The target is a PP2C family protein-serine/threonine phosphatase from Streptomyces sp. NRRL WC-3549.

Target sequence: RDVYKRQVPTGGGLQVGGDWYDVIPLPNGRIALIIGDVQGHDVRAAGLMGQLRIALRAYASEGHRPDAVLARASRFLSGLTHAYEPADGEDAVAAARFATCLYAEADPDSGTLDIARAGHPDPVVISVDGTAVIRQTAGGLPLGIETDTDYPTTRVVLGAGETIMLCTDGLIET

Starting nanobody sequence: QVQLVESGGGLVQPGRSLRLSCAASGYTLSDQFVAWYRQAPGKQRELVASIYRFDNTHYADSVKGRFTISRDNGKNTVYLQMNSLKPEDTAVYYCNVNPNGYWGQGTQVTVSS

The predicted pose of the binder on its target:
Amino acid sequence: RDVYKRQVPTGGGLQVGGDWYDVIPLPNGRIALIIGDVQGHDVRAAGLMGQLRIALRAYASEGHRPDAVLARASRFLSGLTHAYEPADGEDAVAAARFATCLYAEADPDSGTLDIARAGHPDPVVISVDGTAVIRQTAGGLPLGIETDTDYPTTRVVLGAGETIMLCTDGLIET
Amino acid sequence: QVQLVESGGGLVQPGRSLRLSCAASGYTLSDQFVAWYRQAPGKQRELVASIYRFDNTHYADSVKGRFTISRDNGKNTVYLQMNSLKPEDTAVYYCNVNPNGYWGQGTQVTVSS
């Protein structure tokens, strides 16, 4: 059984909003599990998050493999940021946007997950005895850094009673 | 005035190591996407290594296992440790902060017998 968690900002330096997760049933009996975070804490970042979530859902529903989903999402986000016109006084660095994302396609019958990762933390696998191990995945650049970059898929097989945990950036607890 | 200053380049023999530094002034590197790019003569600039929040790192296939990117937020500096250098690593290495953002002037690395 999969577990999702998000970081809650603390103190006066607020990082509120911009992270999300989605659980999407797919036509082939598999499930898409998506977790991500858009860089930035303003209304534009929230808007980009909404657009990115819609795009990811569309790509996943069309049956694209995890690596292709993230590659298309990266191209999509790059297109949005290239079309953005910075406000007066906003420098180009503040206007640039990228996102982290982990996209997993799970087969509940076999316990396999095919995972593509774009700059997002690796998942944690928890064994039946409670041992937690970071499961390293191949991974790629955050979405929107480069238009044509690879997001290699890593297959993870969960045994009976094992749990996989997908975390937001900077969150270690379940 | 934002400045990124690369240092640590030089001429070395194959198999040796170098550590590049990218020190920033006028801009805080913590929690930013910082990358090392390189460009050899006659070739396109390529991403070598990057680091993002919580030490999320990425490496080009050609340098995996040999290069390590790291940062010291107290010194506002990002490093590239380059081990087992090969002649094909010869290039000007540039530090970059965020896509379409700030670039350094570059530091030359030459690996030659």

All structures and binding outcomes described here are computed predictions, with no laboratory measurement behind them.

## Mutant 1: H58Y

H58Y, in the binder's CDR2, is predicted to be helpful, and this mutant becomes the parent for further changes. Like histidine, tyrosine lies against target loop residues G140 and L141. Since the partners are the same, the gain may come from a larger ring covering this nonpolar patch more fully.

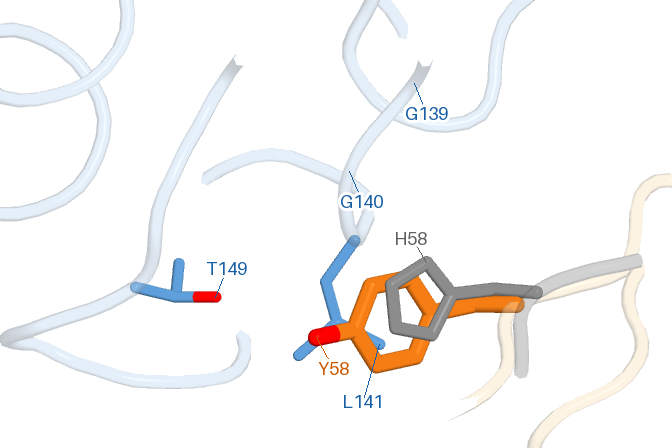
H58Y beside target G140 and L141, with the old side chain in gray, the new one in orange and target residues in blue. Each close-up shows one of several predicted models, with close polar atoms joined by dashes; only those that persist from model to model count as bonds in the text.

## Mutant 2: F33D/F54S/Y102A

With F33D/F54S/Y102A, one change in each CDR, the modelled interface deteriorates sharply. In the parent, F33 rests on the target's hydrophobic F98, L141, P142 and I145, while F54 meets target D169, and Y102 hydrogen-bonds to target D91 and touches V93. The mutant cannot be placed reliably. Removing three aromatic rings probably costs much of the packing, and the parent is kept.

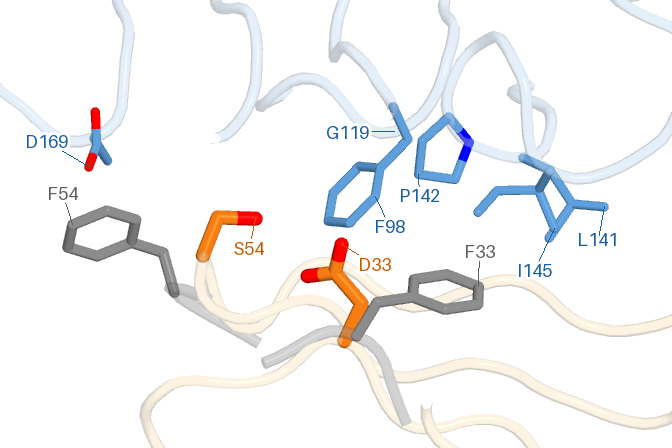
F33D and F54S laid onto the parent's pose, near target F98, L141, I145 and D169.

## Mutant 3: F33W/N100Y

F33W/N100Y comes out far behind in the prediction. Binder W33 keeps target F98, P142 and I145 but loses L141. In CDR3, the formerly peripheral position 100 now reaches target H82 and I145, hydrogen-bonding to the latter's backbone. Meanwhile binder Y52 loses target F98, and Y102 gives up target D91 and V93 to binder V2. The new contacts apparently fail to repay those displaced.

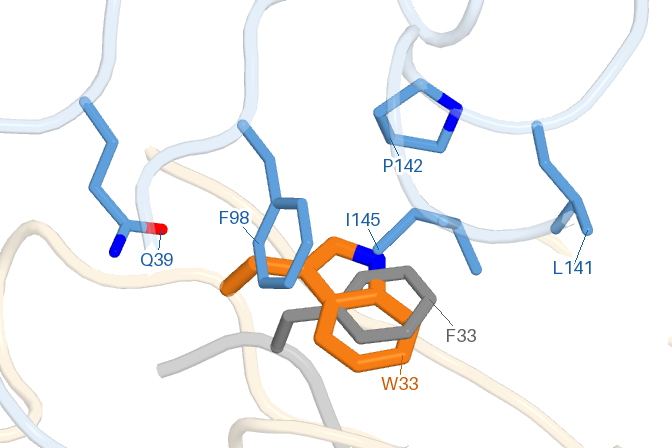
F33W among target F98, L141, P142 and I145.

## Mutant 4: N98I/P99V/N100L

The CDR3 mutant N98I/P99V/N100L is much less likely to bind, by the model. Binder position 98 moves from target V93 to F98, position 99 leaves target F98 and I145 for Q39, and L100 only grazes target V93. Binder Y27 and Y102 also lose V93, and the hydrogen bond to target D91 disappears. The added hydrophobicity may come at the expense of a loop shape that proline helps maintain.

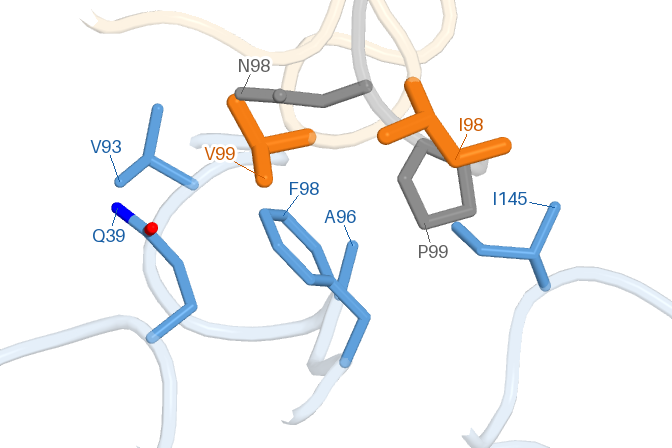
P99V and N98I near target Q39, V93, F98 and I145, with the parent laid onto the new pose.

## Mutant 5: S50T/Y102F

S50T/Y102F is predicted to be very harmful. The parent's S50 only brushes target L141, whereas Y102 hydrogen-bonds to target D91. Phenylalanine lacks the hydroxyl for such a bond, a plausible cause, but the mutant's pose is uncertain and threonine's extra methyl could also matter.

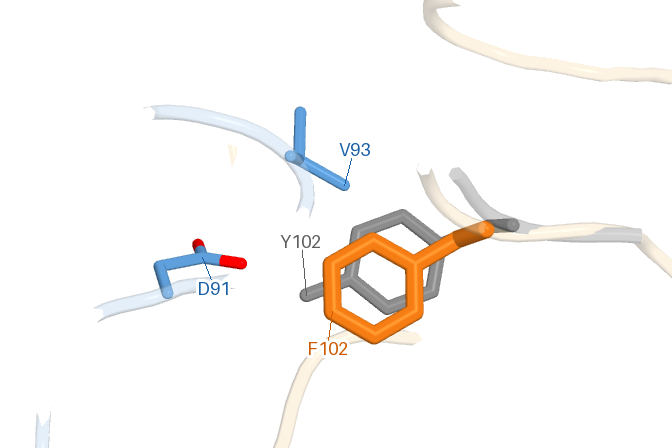
Y102F beside target D91 and V93.

## Mutant 6: R53K

R53K, in CDR2, is predicted to be harmless but brings no gain, so the parent stays. Arginine forms salt bridges with target D37 and D169. Lysine keeps both and adds target E173, while binder Y27 loses target V93. Either positive side chain seems to suit this acidic cluster.

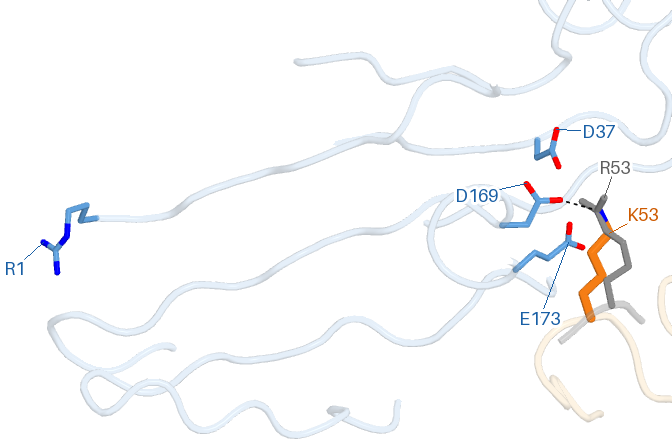
R53K with target D37, D169 and E173.

## Mutant 7: Y27Q/F54I

The prediction puts Y27Q/F54I behind the parent. In CDR1, tyrosine's packing against target V93 gives way to a glancing approach by glutamine to D91 and V93. In CDR2, isoleucine fails to hold phenylalanine's contact with target D169. Either lost ring could account for the decline.

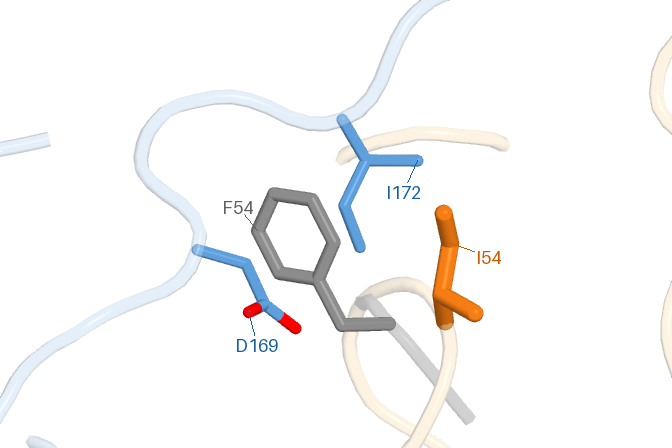
F54I near target D169 and I172.

## Mutant 8: F33L/P99M/N100Q

F33L/P99M/N100Q makes binding far less likely, by the model. The parent's F33 and P99 both lean on target F98 and I145, with its N100 at the margin. No dependable pose emerges for the mutant. Although leucine and methionine are hydrophobic, they may fit this patch less well than the rigid rings they replace.

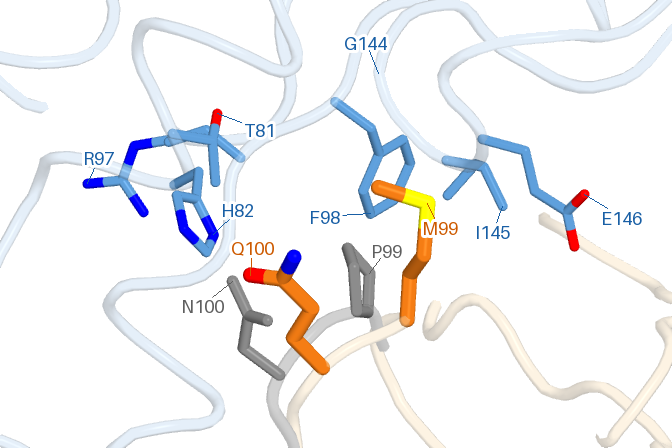
P99M and N100Q laid onto the parent's pose, near target T81, F98 and I145.

## Mutant 9: F54R

F54R alone comes out far behind in the prediction. The parent's phenylalanine lies against target D169, so a positive charge might seem a natural fit. Yet the model finds no convincing placement for the mutant, and the contacts do not explain why.

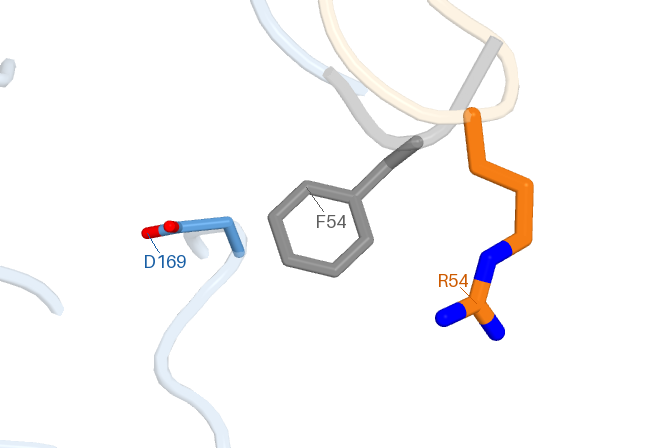
F54R laid onto the parent's pose beside target D169.

## Mutant 10: R53N

With R53N, the modelled interface deteriorates. Asparagine still touches target D169, but the salt bridges to D37 and D169 are gone. Together with the tolerance for lysine, this suggests that binder position 53 needs a long, positively charged side chain.

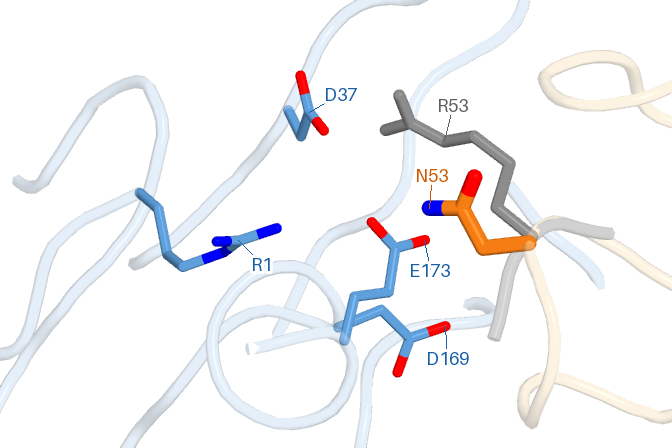
R53N with target D37, D169 and E173.

## Mutant 11: D31N/F54R/N56V

D31N/F54R/N56V comes out ahead in the prediction and becomes the parent, retaining Y58. Binder V56 trades asparagine's hydrogen bond to the target G119 backbone for broader packing across G119, H120 and P121. Binder R54 now forms a salt bridge with target D169 and touches I172. Position 31, in CDR1, makes no lasting contact before or after.

Since F54R alone is predicted to be very harmful, its effect appears to depend on context. Valine may seat CDR2 so that arginine can pair with the acid, though the removal of binder D31's charge could also contribute.

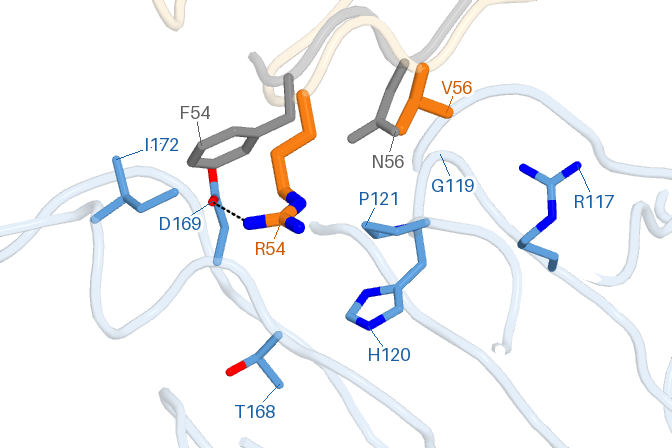
N56V and F54R with target G119, H120, P121, D169 and I172.

## Mutant 12: G101S

G101S, in CDR3, is predicted to be strongly harmful. The glycine scarcely reaches target V93, and the mutant's placement is unreliable, so contacts offer little explanation. The loop may need a backbone conformation or tight spacing that glycine best allows.

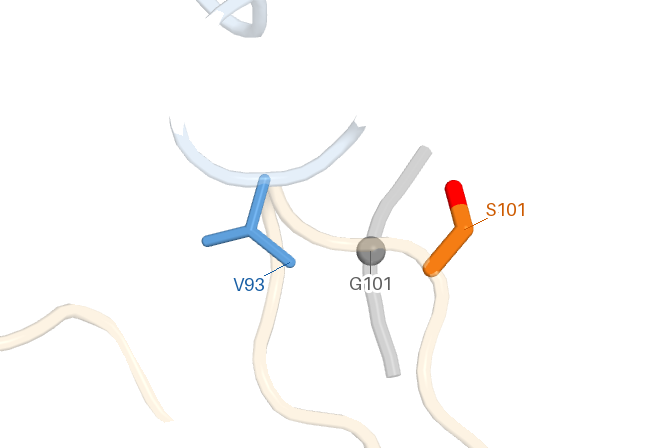
G101S laid onto the parent's pose near target V93.

## Mutant 13: Y52I/Y58Q/G101I

Y52I/Y58Q/G101I is less likely to bind, by the model, and adopts a different pose. Binder position 52 leaves target F98 and T100 for G139 and G140, position 58 leaves target G140 and L141 for I145, and I101 meets target D169. Losing two aromatic anchors while enlarging the glycine may undo the original fit, but the effects cannot be separated.

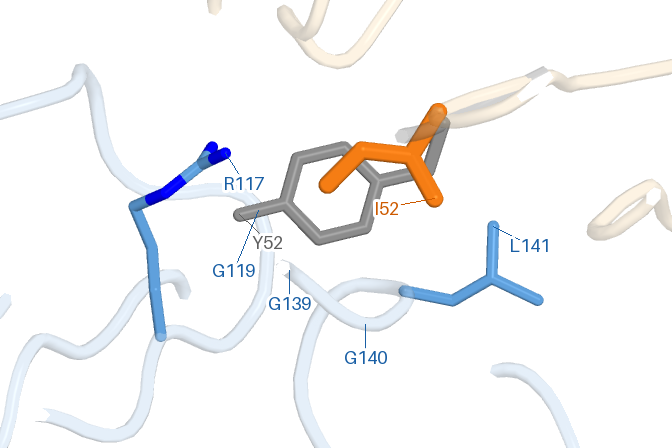
Y52I near target G139, G140 and L141, with the parent laid onto the new pose.

## Mutant 14: R53K/Y58W

The modelled interface improves with R53K/Y58W, and both changes are carried forward. The parent's R53 pairs with target D37, D169 and E173, whereas lysine keeps only the D37 salt bridge while still touching D169. Binder W58 covers target G140 and L141, as tyrosine does. The larger ring is the likelier source of the gain, although R53K's neutral result comes from an earlier parent.

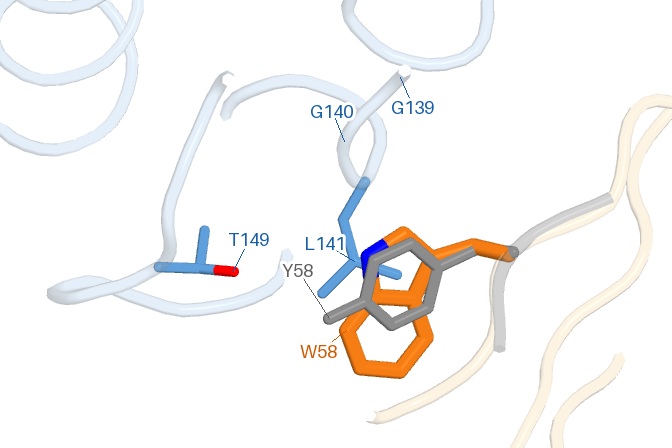
Y58W beside target G139, G140, L141 and T149.

## Mutant 15: F33Y/Y52R

F33Y/Y52R falls far behind in the prediction and is not kept. The parent's F33 sits against target F98, P142 and I145, and its Y52 against target F98 and T100. The mutant has no trustworthy pose, but a new hydroxyl and a charge plausibly suit this largely nonpolar surface poorly.

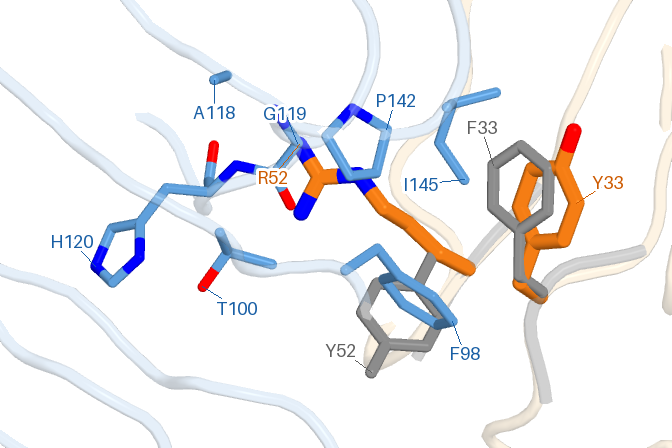
F33Y and Y52R laid onto the parent's pose, near target F98, T100, P142 and I145.

## What the target wants from a binder

The best design is mutant 14, which carries D31N/R53K/F54R/N56V/H58W relative to the start. It comes out far ahead of the starting nanobody in the prediction, with a confidently modelled interface.

Final sequence: QVQLVESGGGLVQPGRSLRLSCAASGYTLSNQFVAWYRQAPGKQRELVASIYKRDVTWYADSVKGRFTISRDNGKNTVYLQMNSLKPEDTAVYYCNVNPNGYWGQGTQVTVSS

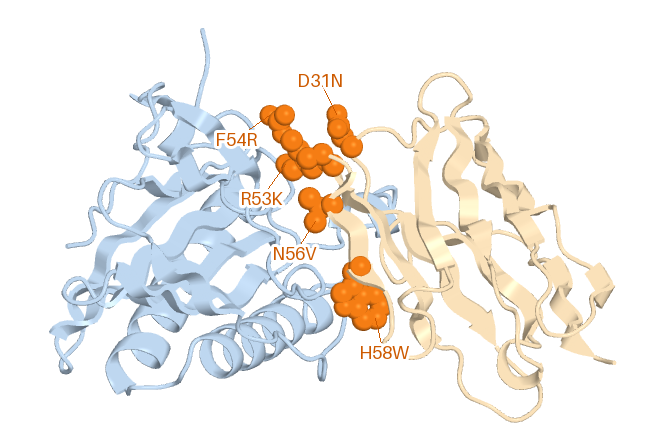
The final complex, with the target in pale blue, the binder in pale orange and side chains that differ from the start as orange spheres.

The predictions favor a CDR2 that combines charge with packing: lysine or arginine at 53 facing target D37 and D169, and a large aromatic ring at 58 over target G140 and L141. Valine at 56, against target G119 to P121, and arginine at 54, against target D169, are favored as a set with D31N.

Elsewhere, they favor keeping binder F33, Y52 and P99 around the target's hydrophobic F98 and I145, glycine at binder position 101, and Y102 at target D91 and V93. Except for the glycine, that evidence comes from combined changes. They disfavor removing the charge at 53, introducing R54 alone, replacing the interface's aromatic rings with smaller or more polar groups, and loading CDR3 with hydrophobic side chains that displace its existing contacts.